Biochemist: The target is an AlpA family phage regulatory protein from Hyphomicrobiales.

Its sequence is: MLPFAPKVRCKLSNKLPETGFVRLKSIIGPTGPIPISKSSWWKGIREGRFPPPQKLGPRTSVWPVESIRDLIEKHTVK

The starting antibody Fv is: VH: QVQLVETGGGLVQPGGSLRLSCEASEINFGDYAMTWVRQAPGKGLEWVSLIRATGYSRLSDSLKGRFTVSRDNSKNTMNLEMNSLRAGDTAVYYCARGRGPYSYDLDVWGQGTTVTVSS VL: AIQLTQSPSSLSASVGDRVTITCQATHDVTLYFNWYQQKPGKAPKLLIYDIKKLHTGVPSRFSGSGFGTTFTFTISSLQPEDIATYFCHQYYNNRLIFGPGTKVEIK

Co-folded model of the target and the binder:
């Protein structure tokens, strides 16, 4: 158990908001909790393995945060 | 061969309740998102609810508070509890399966079960 | 108010004719834009998913195209067994939306 630095880093790098929507940077890659590429993420969505987005604007895709939590929980609770 | 079979339809008076069940065969139910879709006589398809393999669910906005969807993956079943029924709920109710846990490409459909709400 | 519209609402065509159905969405479609066939008295069947991909076993005379908010379904050469109602379908914000349907008949 390390004092503050490791806990703070883990919380900042992997913490999702309690409610609302997140964008792709908060889901995948180095800034999100799911370590896969953008192309793998979109392929998974097309194949029905990952939750699909909602559009806030013509080029802005967001995900309900609860959908991302469900996905993470499915792969970590077994 | 994958099959979905709906049961529980029937004649009910306005204000009454029904429970529909959808039973799946020859699949691992937990690998698929599931939906209820209804069709009033002579009308088009209307989405009722979805429920993901994880249990996350949504109802159509007009049906919230009256209908509830649930699933039991160990029994390969999905249920639709319908309360405060009214004439506008008269329809054939289909269950349908997505192609994966988050897919709504509805590639397998049951034969439907008929709900008739009349006085 | 998320909606799909379809045009025409019905059509009648001869065997061998090219048939085109248009679906309009109120929001840009990103995923899960599908076409379903429903023959009288039967459950719907998935024909086309992801805008243009044919579902297993679907004849090649069926096709789909589009992007953004405008989508087209085509039967290149209408056959007698294609008498049905055709529905477009969209996913948006954990909701499924069906178009009102297009009834196709043979003259």
């Amino acid at each position: 158990m390390l004092p503050f630095a490791p806990k703070v880093r883990c919380k900042l790098s992997n913490k999702l908001p309690e409610t609302g929507f997140v964008r792709l940077k908060s889901i995948i890659g180095p800034t999100g909790p799911i370590p896969i590429s953008k192309s793998s993420w979109w392929k998974g969505i097309r194949e029905g393995r990952f939750p699909p987005p909602q559009k806030l604007g013509p080029r802005t895709s967001v995900w309900p945060v609860e959908s991302i939590r469900d996905l993470i929980e499915k792969h970590t609770v077994k | 061969q994958v099959q979905l079979v709906e049961t529980g339809g029937g004649l009910v008076q306005p204000g009454g309740s029904l429970r529909l069940s959808c039973e799946a065969s020859e699949i691992n139910f937990g690998d698929y998102a599931m939906t209820w879709v209804r069709q009033a006589p002579g009308k088009g398809l209307e989405w009722v609810s979805l429920i993901r393999a994880t249990g996350y669910s949504r109802l159509s906005d007009s049906l919230k508070g009256r209908f509830t969807v649930s699933r039991d993956n160990s029994k390969n079943t999905m249920n639709l509890e319908m309360n405060s029924l009214r004439a506008g709920d008269t329809a054939v109710y289909y269950c349908a399966r997505g192609r994966g846990p988050y897919s709504y490409d509805l590639d397998v459909w049951g034969q439907g079960t008929t709900v008739t709400v009349s006085s | 108010a998320i909606q799909l519209t379809q045009s025409p609402s019905s059509l009648s065509a001869s065997v061998g004719d090219r048939v085109t159905i248009t679906c309009q969405a109120t929001h840009d479609v990103t995923l899960y834009f599908n076409w379903y066939q429903q023959k009288p008295g039967k459950a719907p069947k998935l024909l086309i998913y992801d805008i243009k991909k044919l579902h297993t076993g679907v004849p090649s005379r069926f096709s789909g195209s589009g992007f953004g908010t405008t989508f087209t379904f085509t039967i290149s050469s209408l056959q007698p067994e294609d008498i049905a109602t055709y529905f477009c379908h969209q996913y948006y914000n954990n909701r499924l939306i069906f178009g009102p349907g297009t009834k196709v008949e043979i003259k």

Structural biologist: All structures and binding effects here are computed predictions, not measurements.

Biochemist: With sequential numbering on each chain, H: for heavy, L: for light and no prefix for the target, what does H:T54F/L:Y32M do in the first round?

Structural biologist: Predicted binding is essentially unchanged, so the starting design remains the current lead. H:F54 rests against K74, as threonine does. L:M32 keeps the tyrosine's contact with P52 but lacks its hydrogen bond to the I45 backbone, which suggests that bond is dispensable.

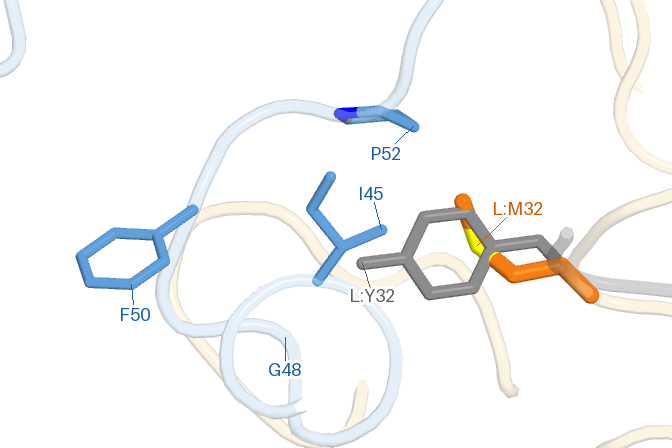
L:Y32M beside I45, G48, F50 and P52, with the old side chain gray, the new one orange and target residues blue. Only one of the repeated predictions is pictured each time, with dashes for its possible hydrogen bonds; a bond that most other predictions lack is treated as absent in the text.

Biochemist: What about H:R52V/H:Y102Q?

Structural biologist: That is a large predicted loss. In the current lead, H:R52 in CDR-H2 hydrogen-bonds to S67, while H:Y102 in CDR-H3 lies against R49, F50, P51 and L71 and bonds backbone to backbone with G48. The variant cannot be placed reliably. Glutamine may cover that largely nonpolar patch poorly, but either mutation could contribute.

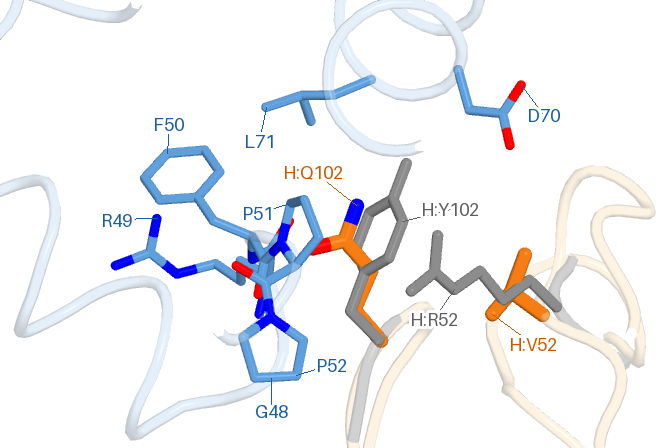
H:R52V/H:Y102Q overlaid on the earlier pose, near R49, F50, P51 and L71.

Biochemist: And H:Y102L/L:Y92F?

Structural biologist: Again a large predicted loss, with no dependable binding geometry. Leucine is hydrophobic but lacks the broad ring of H:Y102. L:Y92, which meets Q54 from CDR-L3, loses only its hydroxyl. I suspect the missing ring, though the pair doesn't isolate it.

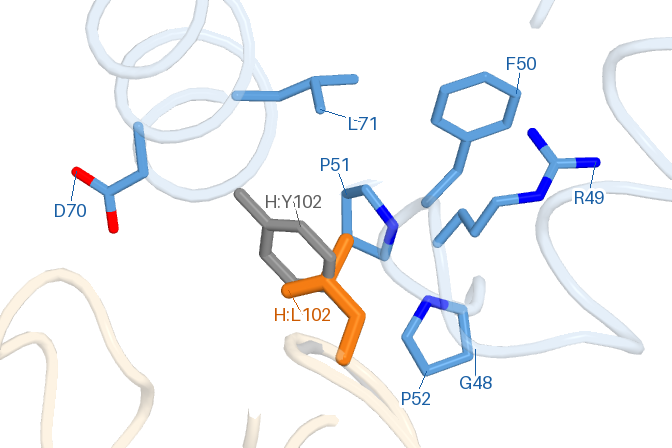
H:Y102L overlaid on the earlier pose, near R49, F50, P51 and L71.

Biochemist: How does H:S103D/L:D28T fare?

Structural biologist: It suffers a large predicted loss. H:S103 only grazes G48, and L:D28 skims K55 and P58. One negative charge appears and another disappears, but the variant's placement is uncertain, and such faint contacts don't explain the drop.

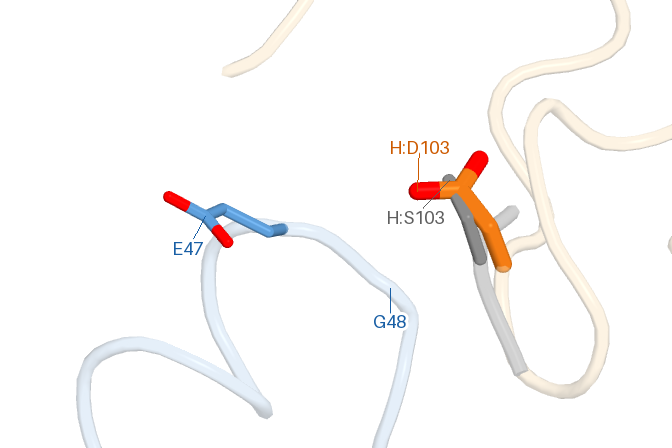
H:S103D with target residues E47 and G48.

Biochemist: What happens with H:Y104T/L:Y91Q?

Structural biologist: A loss is predicted. L:Y91 sits against P52, and H:Y104 just reaches it. Aromatic rings pack well on proline, so removing both may cost that fit, although the new contacts can't be read with confidence.

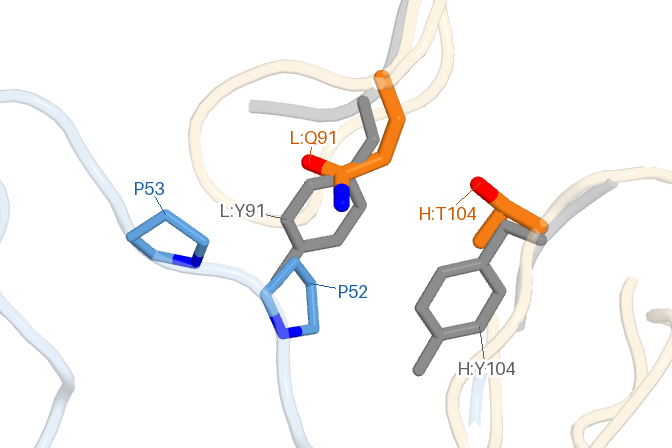
H:Y104T/L:Y91Q with target residues P52 and P53.

Biochemist: And changing two arginines, H:R52T/H:R99K?

Structural biologist: The prediction holds level. The H:R52 bond to S67 goes, as does the slight contact of H:R99 with R46 and E47, and neither replacement engages the target steadily. H:R52 thus seems replaceable, pointing toward H:Y102Q in the second round.

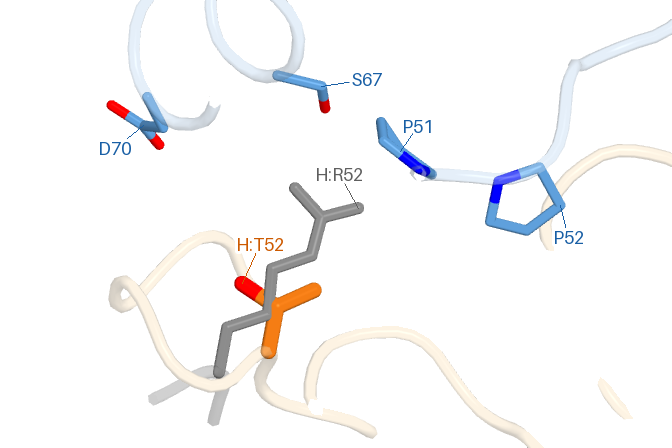
H:R52T with P51, P52, S67 and D70.

Biochemist: What does H:Y102F do alone?

Structural biologist: It is neutral in the prediction, so we still keep the starting design. Phenylalanine retains the G48 backbone bond and the packing against R49, F50, P51 and L71. It also meets D70, while H:P101 reaches K74. The ring appears to matter more than the hydroxyl.

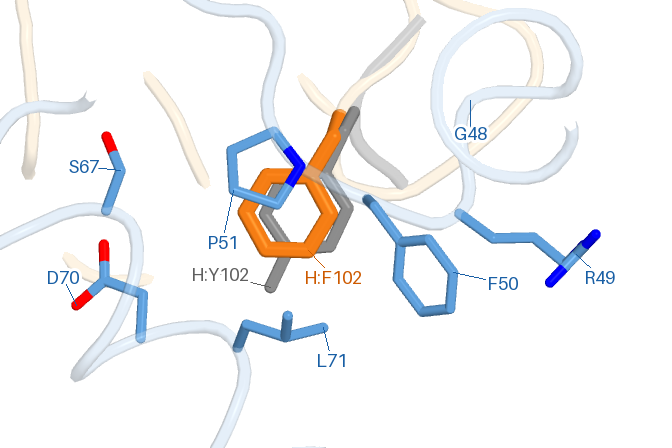
H:Y102F among G48, R49, F50, P51, D70 and L71.

Biochemist: What comes of H:T54S/L:N94T?

Structural biologist: A predicted gain, and this becomes the current lead. H:S54 trades threonine's packing on K74 for a hydrogen bond to D70, and H:P101 now meets K74. L:N94 brushes S67, whereas L:T94 has no stable partner. A small hydroxyl donor plausibly suits the D70 carboxylate, but the mutations share the credit.

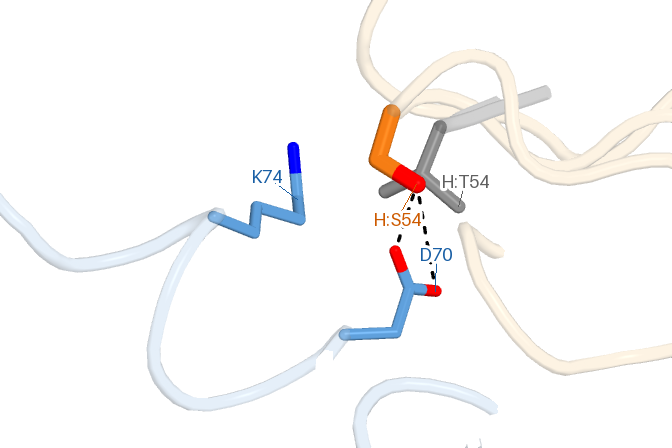
H:T54S beside D70 and K74.

Biochemist: On that background, what about H:Y104V?

Structural biologist: It gives a predicted loss. Neither side chain touches the target consistently, so the effect looks indirect. The bonds from H:R52 to S67 and H:Y102 to D70 disappear, as does H:P101 packing on K74, despite new contacts with G48, I45 and Q54. The tyrosine may support the shape of CDR-H3.

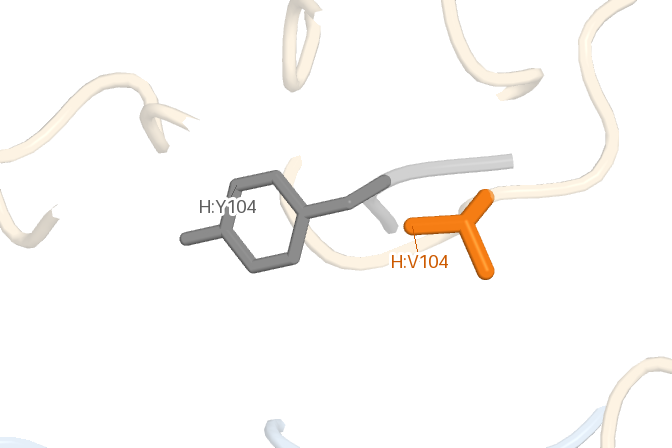
H:Y104V, with no target residue close enough to draw.

Biochemist: And L:L31I, in CDR-L1?

Structural biologist: No appreciable change is predicted, and leucine stays. Packing shifts from P53 to I45, apparently an even exchange of nonpolar contacts.

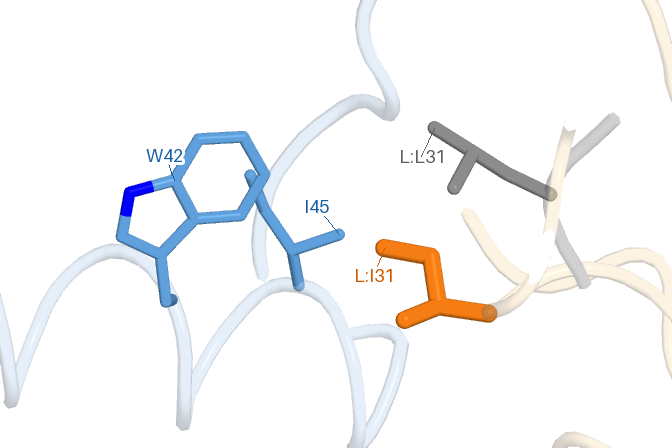
L:L31I near W42 and I45, with the old binder overlaid on the new pose.

Biochemist: What does H:S54Y do?

Structural biologist: The result is a predicted loss. Tyrosine gives up the D70 bond and leans on K74. H:P101 loses K74 and H:Y102 loses L71, although the light chain picks up I45, Q54 and K55. This single mutation supports a real contribution from serine.

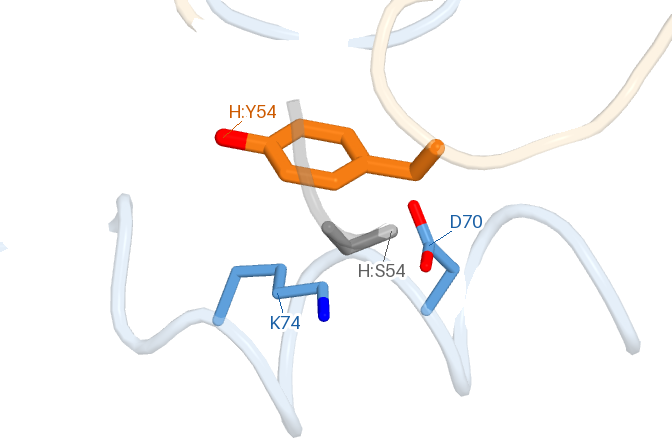
H:S54Y beside D70 and K74.

Biochemist: How about H:S54K/H:Y56N?

Structural biologist: That round brings a large predicted loss. It removes both the serine bonded to D70 and the ring lying against E66. Lysine might seem suited to these acidic neighbours, but there is no trustworthy pose to show a salt bridge.

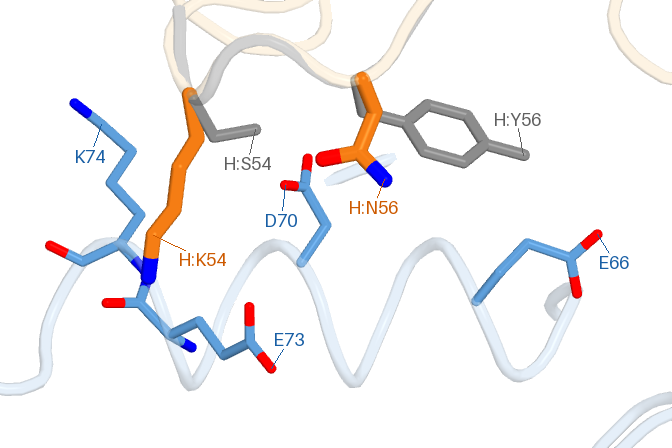
H:S54K/H:Y56N overlaid on the earlier pose, near E66, D70, E73 and K74.

Biochemist: And H:Y56F/H:S103T?

Structural biologist: Also a predicted loss. The ring against E66 loses its hydroxyl, and the residue grazing G48 gains a methyl group. The variant's position is uncertain, leaving the cost of these modest changes unexplained.

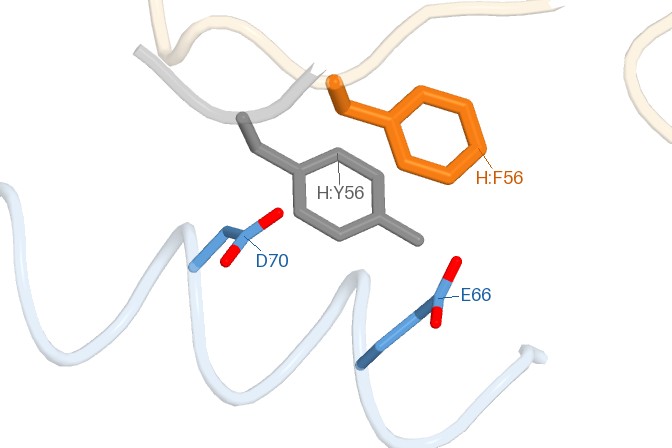
H:Y56F with E66 and D70.

Biochemist: What is the effect of L:Y32L?

Structural biologist: It yields a predicted gain and joins the current lead. Tyrosine touches I45 and P52, while leucine keeps only P52. The contacts alone don't explain the benefit; perhaps a compact, branched hydrophobe fits more easily here.

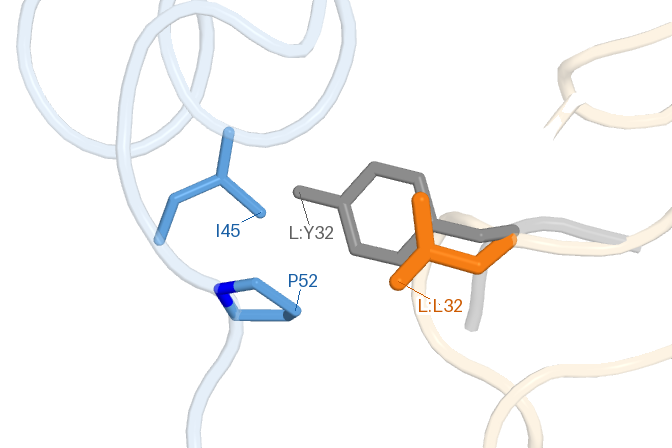
L:Y32L near I45 and P52, with the old binder overlaid on the new pose.

Biochemist: And its neighbours, L:T30E/L:L31F?

Structural biologist: Another predicted gain, and both carry forward. L:T30 makes only glancing contact with K55, and L:E30 has no steady partner. Where L:L31 now meets just R46, L:F31 spans W42, I45 and R46. The larger ring probably covers this helix better, though a contribution from glutamate can't be excluded.

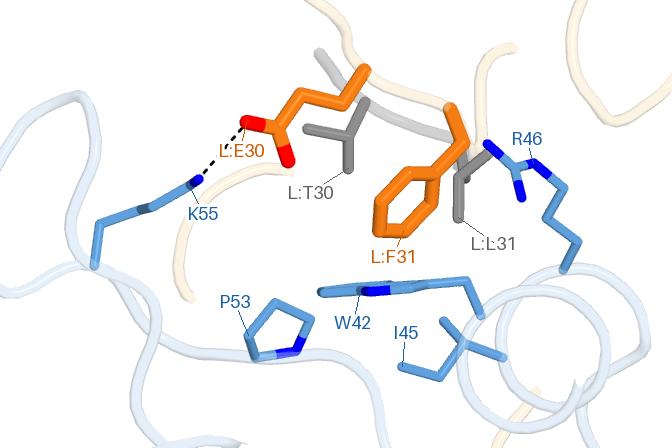
L:T30E/L:L31F with W42, I45, R46, P53 and K55.

Biochemist: How does H:P101L/L:L32T compare?

Structural biologist: It shows a predicted loss. H:L101 still meets K74, but L:T32 drops leucine's light contacts with I45 and P52. L:F31 shifts from R46 to P53, and H:R99 loses a hydrogen bond to the R46 backbone. Either proline's rigidity or leucine's nonpolar bulk could be what is missed.

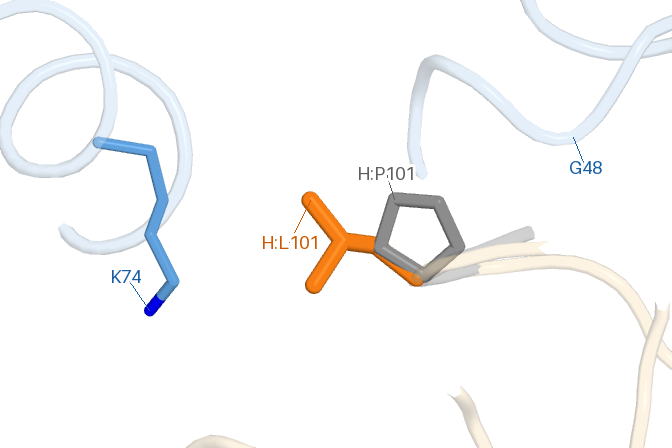
H:P101L near G48 and K74.

Biochemist: What about H:G100R?

Structural biologist: The predicted loss is large. Glycine scarcely touches G48, whereas arginine bonds to the E47 backbone and lies against G48 and R49. That puts two positive charges together, and the bonds from H:R99 and H:Y102 to the R46 and L71 backbones vanish. Repulsion and loop crowding probably outweigh the added contacts.

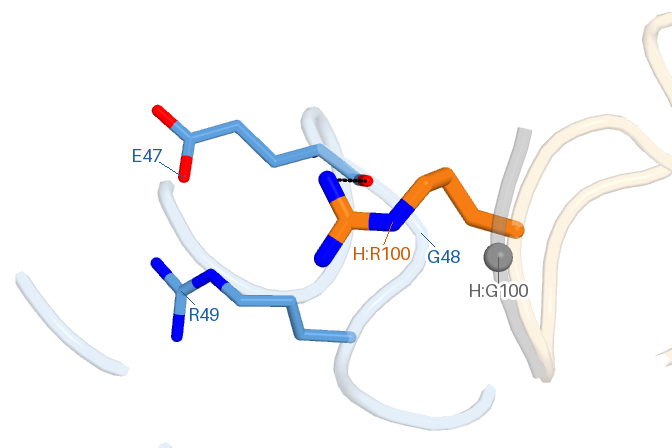
H:G100R beside E47, G48 and R49.

Biochemist: And the combination H:R52H/H:G100R?

Structural biologist: It too gives a large predicted loss. H:H52 swaps the S67 bond for packing on P52, while H:R100 again bonds to the E47 backbone and sits near R49. The same bonds to R46 and L71 go, along with H:Y102 packing on L71. New contacts with D70, P64 and P52 apparently don't compensate.

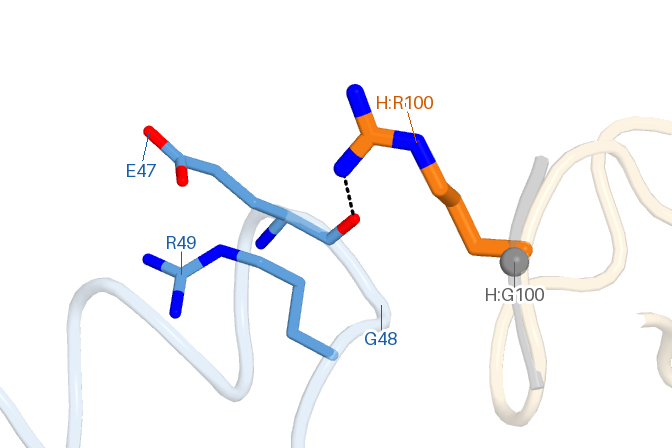
H:G100R in the double mutant, with E47, G48 and R49.

Biochemist: Which design comes out best overall?

Structural biologist: The one carrying H:T54S/L:T30E/L:L31F/L:Y32L/L:N94T, a large predicted gain over the start, with a confidently modelled interface.

Its sequence is: VH: QVQLVETGGGLVQPGGSLRLSCEASEINFGDYAMTWVRQAPGKGLEWVSLIRASGYSRLSDSLKGRFTVSRDNSKNTMNLEMNSLRAGDTAVYYCARGRGPYSYDLDVWGQGTTVTVSS VL: AIQLTQSPSSLSASVGDRVTITCQATHDVEFLFNWYQQKPGKAPKLLIYDIKKLHTGVPSRFSGSGFGTTFTFTISSLQPEDIATYFCHQYYNTRLIFGPGTKVEIK

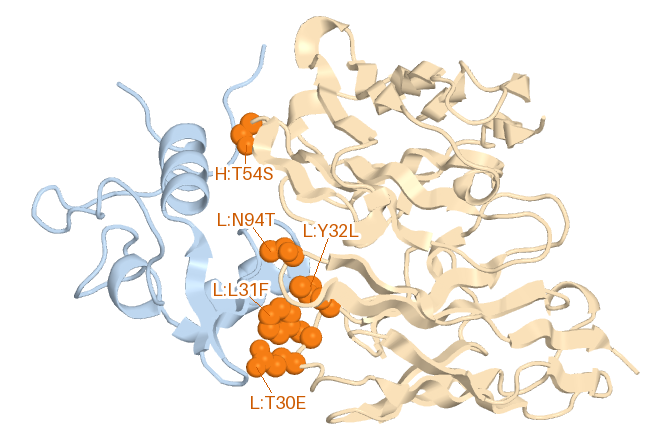
The whole final complex, with the target pale blue, the binder pale orange and side chains that differ from the start as orange spheres.

Biochemist: So what does this target want from a binder?

Structural biologist: The predictions favor an aromatic ring at H:102, covering R49, F50, P51 and L71 while its backbone bonds to G48. Tyrosine and phenylalanine both serve. Around it, they favor keeping H:G100 and H:Y104, and probably H:P101 against K74.

On the light chain, they favor phenylalanine at L:31 across W42, I45 and R46, seen only together with L:E30, and leucine at L:32. L:D50 forms a salt bridge with R46, while L:Y91, L:Y92 and L:T94 meet P52, K55 and Q54 respectively. In CDR-H2, small, polar serine is preferred at H:54 near D70, although its hydrogen bond isn't a steady feature of the final model.

They argue against arginine at H:100 beside R49 and tyrosine in place of H:S54. From paired mutations only, they also caution against removing the rings at H:102 and L:91, or altering H:Y56 and H:S103.